Reading an antibody interface with a cupin domain

The starting design is an antibody Fv set against a cupin domain-containing protein from Nostocales. Structures and binding effects alike are computed, not measured, and may be mistaken.

Target: MQFSLVCLTADTEIPEHVASRNISVTVIEGRGVLTLEGREITLQPGVFVYIPASIPHALRALENLAFLHT

Starting design: VH: QVQLQESGPGLVKPSETLSLTCTVSGGSLSGYYWSWIRQPPGKGLEWIGYIYGSGSTDYNPSLKSRVTISVDTAKNQFSLNLNSVTAADTAVYYCARFDSVESRSRRRGYDEAVWGQGTPVTVSS VL: DIVMTQSPLSLPVTPGEPASMSCRSSQSADDPHLFGRIDWYLQKPGQSPQLLIYLISRRASGVSDRFSGSGSGTNFTLKISRVEAEDVGVYYCMQLTINSITFGPGTKVDIK

The two are predicted to dock like this:
Amino acid sequence: MQFSLVCLTADTEIPEHVASRNISVTVIEGRGVLTLEGREITLQPGVFVYIPASIPHALRALENLAFLHT
Amino acid sequence: QVQLQESGPGLVKPSETLSLTCTVSGGSLSGYYWSWIRQPPGKGLEWIGYIYGSGSTDYNPSLKSRVTISVDTAKNQFSLNLNSVTAADTAVYYCARFDSVESRSRRRGYDEAVWGQGTPVTVSS
Amino acid sequence: DIVMTQSPLSLPVTPGEPASMSCRSSQSADDPHLFGRIDWYLQKPGQSPQLLIYLISRRASGVSDRFSGSGSGTNFTLKISRVEAEDVGVYYCMQLTINSITFGPGTKVDIK
């Protein structure tokens, strides 16, 4: 099992992409928006998002944002 | 239907600054990654940089010390300045629009990249 | 920095036959600090590049179903099921990350 701590400064975008494996995002600190195949999900501490393999997703940090990526 | 068109001088002297403008029609500059790409004669594509958000930029590390990309929202344009040019900077220069999170969250679906026609620039004494 | 390679660099083809080309990235598209995206472009002679495949395997608007993309990690493939004369040009793979774009050197497709 792999996990990474990802830290983005406010206004940073992760452009739309896909992953080859199922992944998850667990928000630790900050705020952002995750777009999952056209749906918006508000990111804030405690939010957990499961993203199936091959599903397009993108992310924008609204504040300095920290999340676990697994 | 969004269209991009490059403009600027086709000939620039060595050590001078190359200045190009991309005019966007049929759409707003709001959102998206507004990019410059070049192609030296007989060679492949090389990304120069882009501008996005409220003026954030990222540049190709090999060019970063010489490059400035800016936007003029009143004219619906974005521009490239490349300082201190040499013959190695001779290329066709393209502008392009790439999709962004901001624009995607306000619409349904993916916006495909749009490229200008390209403008040839020669650096020669 | 990301280095993209493509193979072969020159691909002579016969109309009606299949063609295949590959793209390799020096850093995985799944790297959790890059969040890489792989797209394919075709530049026909005398034209601007045009998008063929985005997000590894999705065809752009108006692109024939003869084109397909696949791959993961560091290795990606573009296939043409039956080559037509209009397919001549240079095919570039592109990796877009959080803060950069990198093009491969291109595969030049010509009719034999």
């Amino acid at each position: 099992m792999q996990f990474s701590l990802v830290c983005l400064t406010a206004d940073t975008e992760i452009p739309e992409h896909v992953a080859s494996r199922n992944i998850s995002v667990t928000v630790i600190e900050g705020r952002g928006v995750l777009t999952l195949e056209g749906r918006e999900i508000t990111l804030q501490p405690g939010v957990f998002v499961y993203i199936p393999a091959s599903i397009p997703h993108a992310l924008r940090a609204l504040e300095n944002l920290a999340f676990l990526h697994t | 239907q969004v269209q991009l068109q490059e403009s600027g001088p086709g000939l620039v002297k060595p050590s001078e600054t190359l200045s190009l403008t991309c005019t966007v029609s049929g759409g707003s500059l709001s959102g998206y990654y507004w990019s410059w790409i070049r192609q030296p004669p007989g060679k492949g594509l090389e990304w120069i940089g882009y501008i996005y958000g409220s003026g954030s930029t990222d540049y190709n590390p090999s060019l970063k010390s010489r490059v400035t990309i800016s936007v003029d929202t009143a004219k619906n344009q974005f521009s490239l300045n490349l300082n201190s040019v040499t013959a190695a900077d001779t290329a066709v220069y393209y502008c392009a629009r790439f999709d962004s999170v901001e624009s995607r969250s306000r619409r349904r679906g993916y916006d495909e990249a749009v490229w200008g026609q390209g403008t040839p620039v020669t650096v020669s004494s | 920095d990301i280095v993209m390679t493509q193979s072969p660099l020159s691909l002579p083809v016969t109309p009606g036959e299949p063609a295949s080309m590959s793209c390799r990235s020096s850093q995985s598209a799944d790297d959790p600090h890059l969040f890489g995206r792989i797209d394919w472009y075709l530049q026909k002679p005398g034209q601007s590049p045009q998008l063929l495949i985005y997000l590894i395997s999705r065809r752009a608007s108006g692109v024939s179903d003869r084109f397909s993309g696949s791959g993961s990690g560091t290795n990606f493939t573009l296939k043409i099921s039956r080559v037509e004369a209009e397919d001549v040009g240079v095919y570039y793979c592109m990796q877009l990350t959080i803060n950069s774009i990198t093009f491969g050197p291109g595969t030049k497709v010509d009719i034999k």

Numbering runs sequentially along each chain. Binder residues carry VH or VL; unmarked residues belong to the target.

At the start, VH Tyr33 and the backbone of VH Val101 hydrogen-bond to Glu13, and VH Arg104 forms a salt bridge with Glu16. VH Asp99 and VH Glu102 lie near the like charges of Glu16 and Glu13, respectively. VL covers much of the stretch from Thr12 to Ser20 and reaches Ser4, Val6, Pro56 and His69. Each variant is made from, and compared with, the incumbent, the best design so far.

1. Q: What does VL D30L+P32V+G36I do in CDR-L1?

A: Predicted binding is weaker. VL Asp30 hydrogen-bonds to Ser20, VL Pro32 rests against Ser4 and His69, and VL Gly36 grazes His17. The variant cannot be placed reliably, so its contacts are unknown. Leucine cannot make the aspartate's side-chain bonds, and replacing proline and glycine may reshape the loop.

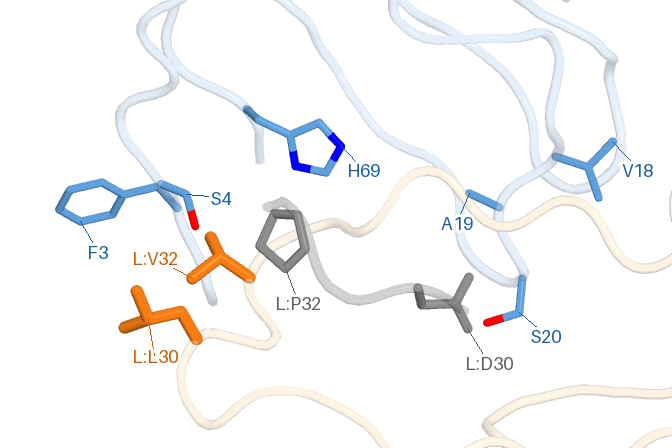
VL D30L+P32V is overlaid on the earlier pose near Ser4, Ser20 and His69, with old side chains gray, new ones orange and target residues blue. The close-ups each come from a single predicted structure, whose polar contacts are dashed; the description keeps to bonds found in a majority of the models.

2. Q: How does VL L55V+I98L fare?

A: It is a poorer predicted binder. VL Leu55 lies against Glu16, His17 and Pro56, and VL Ile98 against Thr12 and Ile14. The variant's placement is uncertain. Both edits keep hydrophobic character, suggesting that length or branching matters at one site or both.

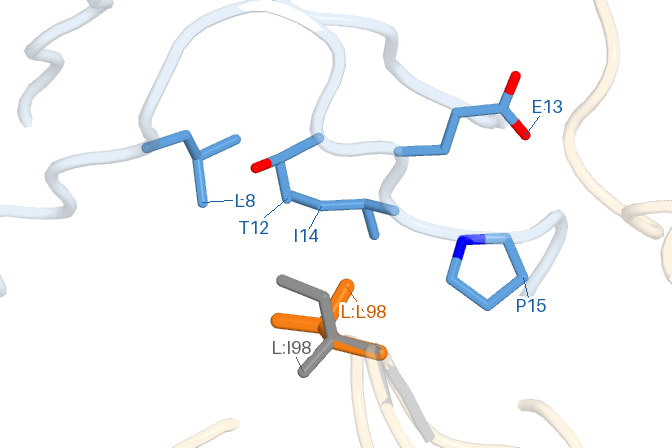
VL I98L is overlaid on the earlier pose near Thr12 and Ile14.

3. Q: What follows from VH V101H with VL H33M+F35M?

A: The predicted effect is negative, and no dependable complex emerges. VH Val101 fits against Glu13, Ala58, Leu59 and Arg60, where histidine may be too bulky. VL His33 skims Ser4 and Leu5, while VL Phe35 covers Val6, Ile14, His17 and His69. The edits' separate effects are unknown.

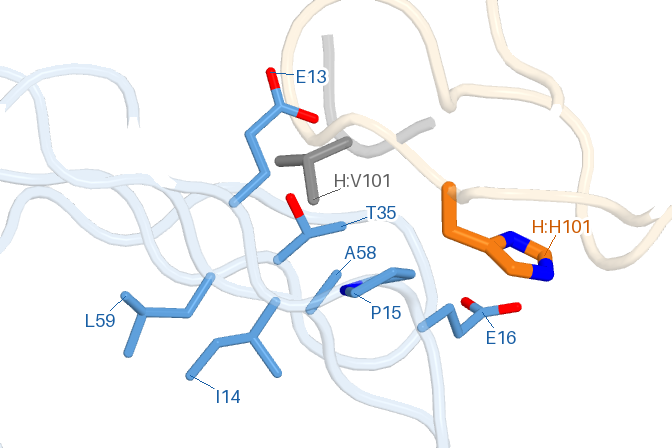
VH V101H is shown with Glu13, Ala58 and Leu59.

4. Q: What about VL R37Y+L55I?

A: The pair is predicted to be damaging, with no trustworthy pose. VL Arg37 brushes Glu16 and His17, and tyrosine removes a positive charge near that acid. Isoleucine at VL 55, like valine earlier, branches close to the backbone and may fit poorly against Pro56.

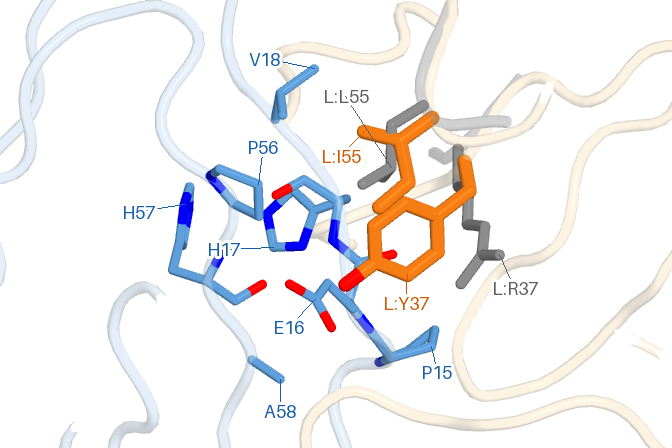
VL R37Y+L55I is overlaid on the earlier pose near Glu16, His17 and Pro56.

5. Q: How does VH V101A+Y110N with VL L55M compare?

A: Predicted binding is stronger, and this becomes the incumbent. VH Ala101 keeps the backbone bond to Glu13 and contact with Ala58 and Leu59, but leaves Arg60. VH Asn110 loses tyrosine's faint touch on Glu16, while VH Tyr52 gains contact with Glu13. VL Met55 keeps leucine's partners, perhaps fitting them more flexibly. No edit can be credited alone.

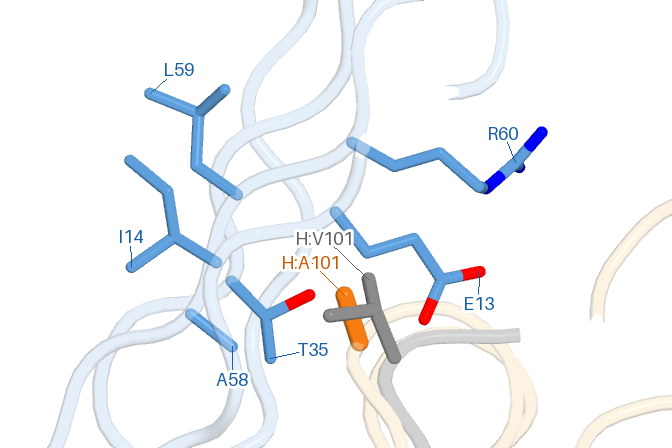
VH V101A is shown with Glu13, Ala58, Leu59 and Arg60.

6. Q: What does VH G53F+S105Y with VL D30A do?

A: Predicted binding is much weaker, and the pose is unresolved. In the incumbent, VH Gly53 has no steady partner and VH Ser105 meets Glu40. Aromatic rings could crowd either loop, and alanine removes the carboxylate that VL Asp30 offers Ser20.

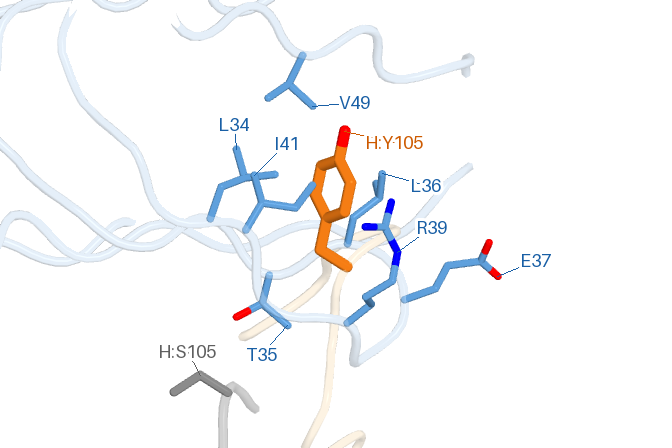
VH S105Y is overlaid on the earlier pose near Leu36, Glu37 and Arg39.

7. Q: What happens with VH F98R+E102T in CDR-H3?

A: This is a better predicted binder, and both edits carry forward. VH Glu102 sat near the like-charged Glu13; threonine instead hydrogen-bonds to Glu13 and Arg60 and nestles against Ala58 and Leu59. VH Tyr33 and VH Ser100 gain bonds to Arg60, and VH Tyr52 moves from Glu13 to Arg60. VH Arg98 just reaches Glu13 and Pro15, where phenylalanine had no steady contact. Exchanging repulsion for hydrogen bonds is a likely explanation, though the added positive charge may contribute.

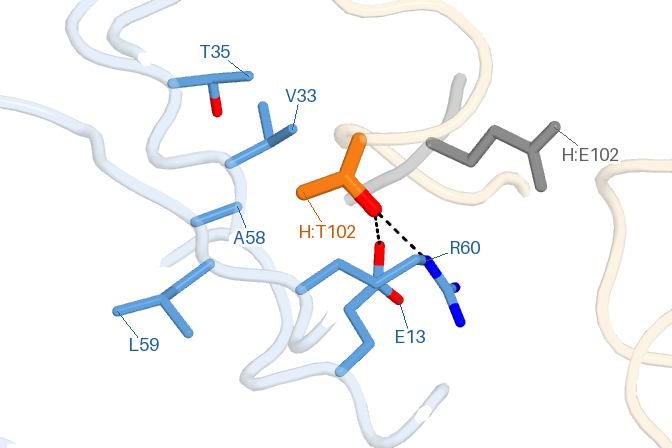
VH E102T is shown with Glu13, Ala58, Leu59 and Arg60.

8. Q: How does VH E112M with VL F35G fare?

A: The predicted effect is strongly negative. VL 35 gives up its ring's contacts with Val6, His17, Phe67 and His69, and only skims Ile14 and Pro15. VH 112 has no steady target contact before or after. VH Asn110 gains bonds to Glu13 and Glu16, but VH Tyr33, VH Tyr52 and VH Ser100 all lose Arg60. Either edit could cause that rearrangement.

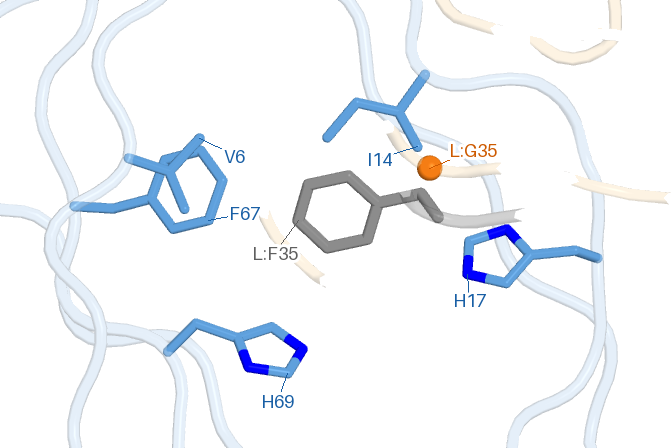
VL F35G is shown with Val6, Ile14, His17, Phe67 and His69.

9. Q: What follows from VH A101E with VL P32L?

A: It is a far poorer predicted binder, with no reliable placement. VH Ala101 now lies against Glu16, so glutamate would probably meet repulsion. Leucine also replaces the rigid VL Pro32 beside Ser4 and His69.

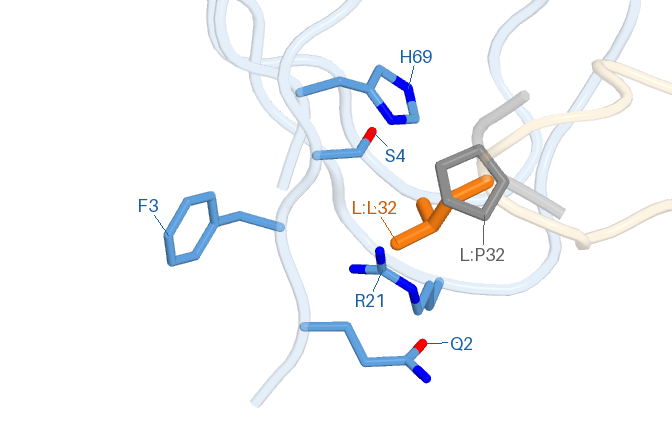
VL P32L is shown with Ser4 and His69.

10. Q: What about VL A29S+F35G?

A: The pair is predicted to be advantageous and joins the incumbent. VL Ser29 lightly meets His17 and Val18, where alanine had no steady contact. VL Gly35 again gives up the ring's packing, but now VL His33 settles against Val6 and hydrogen-bonds to the Cys7 backbone, and VL Ile98 gains Glu13. The loop may be reseating in the freed space. Since VL F35G also appears in variant 8, its effect seems to depend on the accompanying edit.

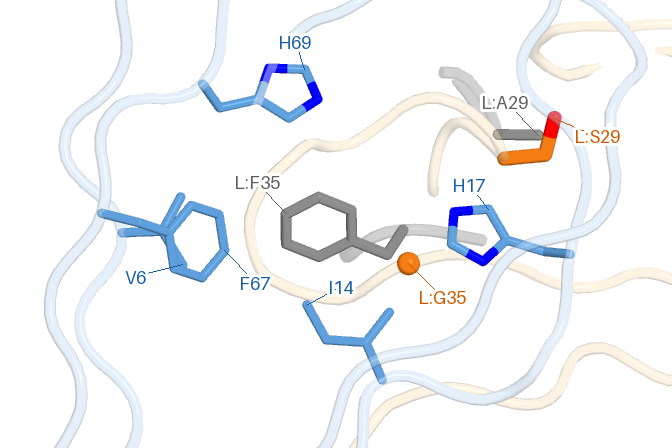
VL A29S+F35G is shown with Val6, Ile14, His17 and His69.

11. Q: What does VH S54R+R106S do?

A: It is predicted to be tolerated, with little change, and the incumbent stays. VH 54 has no steady partner either way. VH 106 loses a salt bridge to Glu16, and VH Tyr52 loses contact with Asp11, suggesting that neither interaction is essential.

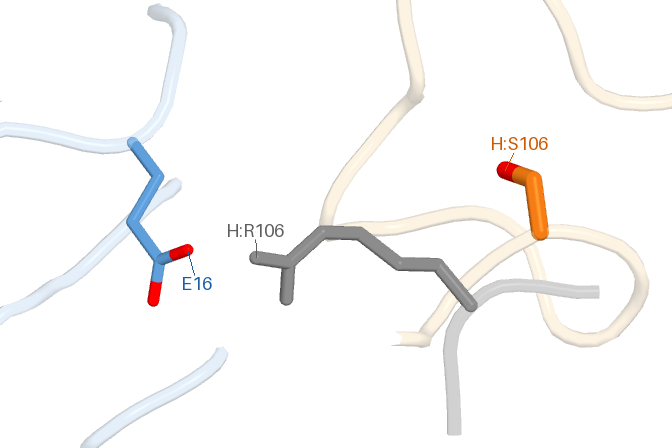
VH R106S is shown with Glu16.

12. Q: How does VH S100H with VL P32Q compare?

A: Predicted binding is far weaker. VH Ser100 hydrogen-bonds to Glu13 and Arg60, whereas histidine only grazes Glu13. VL Gln32 loses proline's contacts with Ser4 and His69. The pose shifts, and VH Tyr33 loses its bond to Arg60 and trades Glu13's side chain for its backbone. A new salt bridge from VH Arg98 to Glu13 apparently cannot compensate.

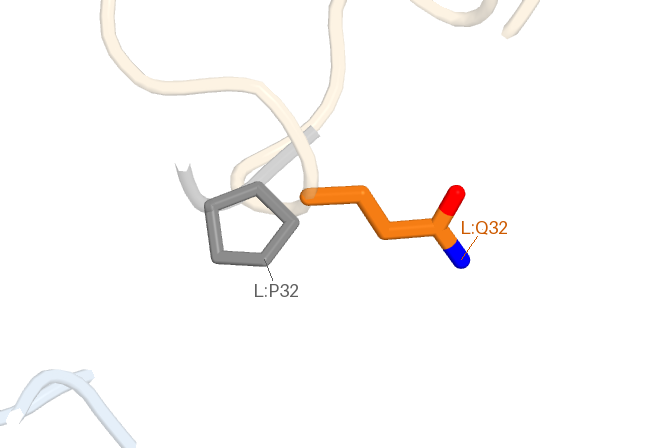
VL P32Q is shown with the old binder overlaid on the new pose and no target residue close enough to draw.

13. Q: What happens with VL R37N+R58G?

A: The pair is predicted to be severely damaging, leaving the pose in doubt. In the incumbent, VL Arg37 hydrogen-bonds to the Glu16 backbone and VL Arg58 leans on Pro56. The shorter replacements probably cannot reach, and both remove positive charge facing an acidic stretch.

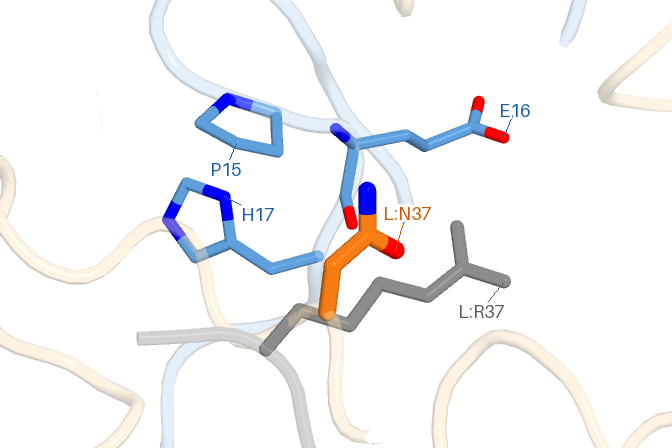
VL R37N is shown with Pro15, Glu16 and His17.

14. Q: How does VH S56Y with VL D30L fare?

A: This is a much poorer predicted binder. VH 56 exchanges a hydrogen bond to Asp11 for packing against Asp11 and Thr12. VL Leu30 loses aspartate's bonds to Ser20, and VL Pro32 leaves Ser4. VH Tyr33 and VH Ser100 also lose Arg60. Added bulk seems a poor substitute for these polar contacts.

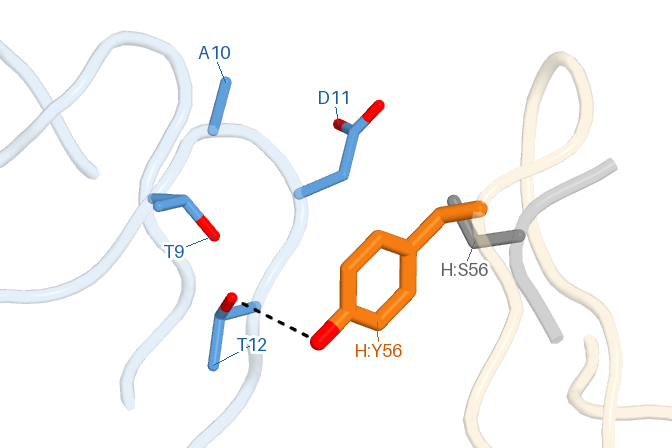
VH S56Y is shown with Asp11 and Thr12.

15. Q: What follows from VH A101L with VL L96V?

A: The predicted effect is sharply negative, and no convincing complex forms. VH Ala101 bonds through its backbone to Glu13 and Thr35, a close approach that leucine could obstruct. Valine also shortens VL Leu96, which rests on Pro15.

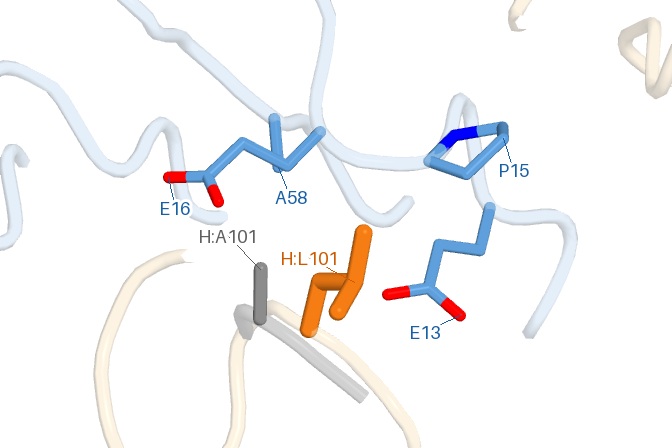
VH A101L is shown with Glu13, Glu16 and Ala58.

16. Q: What does VH T102E with VL G35F+G36I do?

A: Predicted binding is much weaker. VL Phe35 recovers Val6, Ile14, His17 and His69, and VL Ile36 brushes His17. VH Glu102 forms a salt bridge with Arg60 but sits near the like-charged Glu40 and lacks threonine's bonds to Glu13. The pose shifts, and VH Tyr33 and VH Ser100 lose bonds to Glu13 too. Salt bridges gained by VH arginines seem not to replace that network.

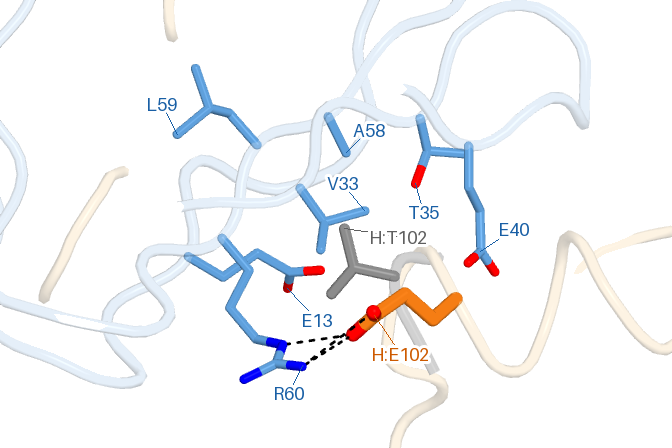
VH T102E is shown with Glu13, Glu40 and Arg60.

17. Q: What about VH T102S with VL H33I?

A: The pair is predicted to be highly damaging. VH Ser102 keeps a hydroxyl yet holds no steady contact, and VH Tyr33 loses its bond to Arg60. Threonine's methyl may seat the residue against Ala58 and Leu59. VL Ile33 still meets Val6 but loses histidine's bond to Cys7, so either edit could be responsible.

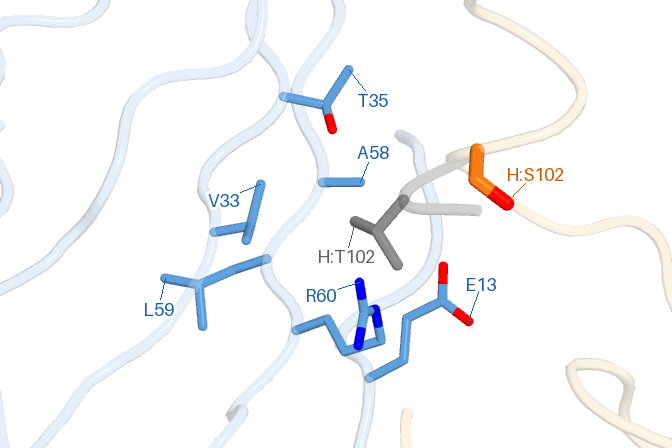
VH T102S is shown with Glu13, Ala58, Leu59 and Arg60.

18. Q: How does VL G35I+L96V compare?

A: It is a far poorer predicted binder. VL Ile35 makes fuller contact than glycine, meeting Ile14 and His17, and VL Val96 keeps Pro15. However, VL His33 loses its bond to Cys7 and VL Ile98 leaves Glu13. Refilling the space may unseat the loop, although valine's share is unknown.

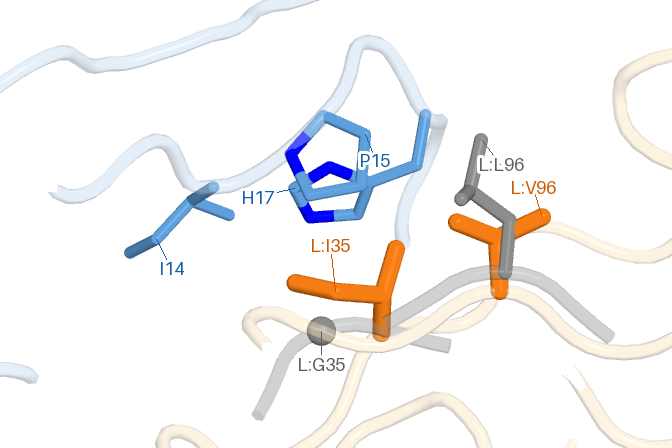
VL G35I+L96V is shown with Ile14, Pro15 and His17.

The overall best is variant 10, carrying VH F98R+V101A+E102T+Y110N and VL A29S+F35G+L55M. Its predicted binding is much stronger than the starting design's, and its interface is modelled with confidence.

Final design: VH: QVQLQESGPGLVKPSETLSLTCTVSGGSLSGYYWSWIRQPPGKGLEWIGYIYGSGSTDYNPSLKSRVTISVDTAKNQFSLNLNSVTAADTAVYYCARRDSATSRSRRRGNDEAVWGQGTPVTVSS VL: DIVMTQSPLSLPVTPGEPASMSCRSSQSSDDPHLGGRIDWYLQKPGQSPQLLIYMISRRASGVSDRFSGSGSGTNFTLKISRVEAEDVGVYYCMQLTINSITFGPGTKVDIK

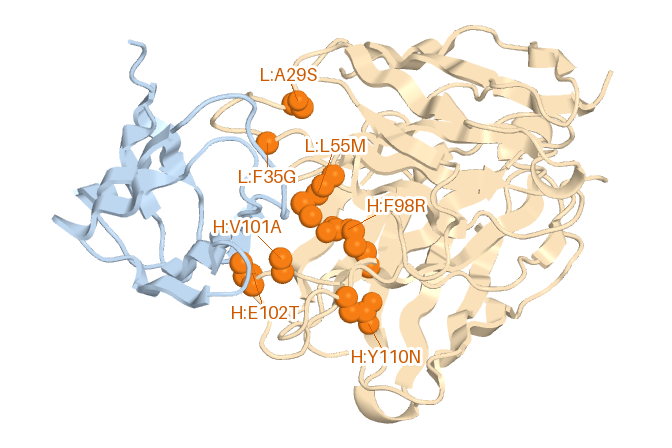
The whole final complex has the target in pale blue, the binder in pale orange and the side chains that differ from the start as orange spheres.

Because edits come in groups, preferences at single positions are inferences. Above all, the predictions favor neutral hydroxyl side chains around Glu13 and Arg60: VH Tyr33, VH Ser100 and VH Thr102, with a small alanine at VH 101. Nearby, VH Ser56 supplies a hydrogen bond to Asp11.

In VL, they favor polar partners for Ser20 (VL Asp30) and for the backbones of Cys7 (VL His33) and Glu16 (VL Arg37). VL Pro32 sits against Ser4 and His69, flexible VL Met55 against His17 and Pro56, and hydrophobic VL Leu96 and VL Ile98 over Thr12 to Pro15. Glycine suits VL 35 in the company of VL Ser29.

The predictions disfavor acids at VH 101 and VH 102, bulk at VH 100 and VH 101, beta-branched residues at VL 55, and trading established hydrogen bonds for extra packing or salt bridges.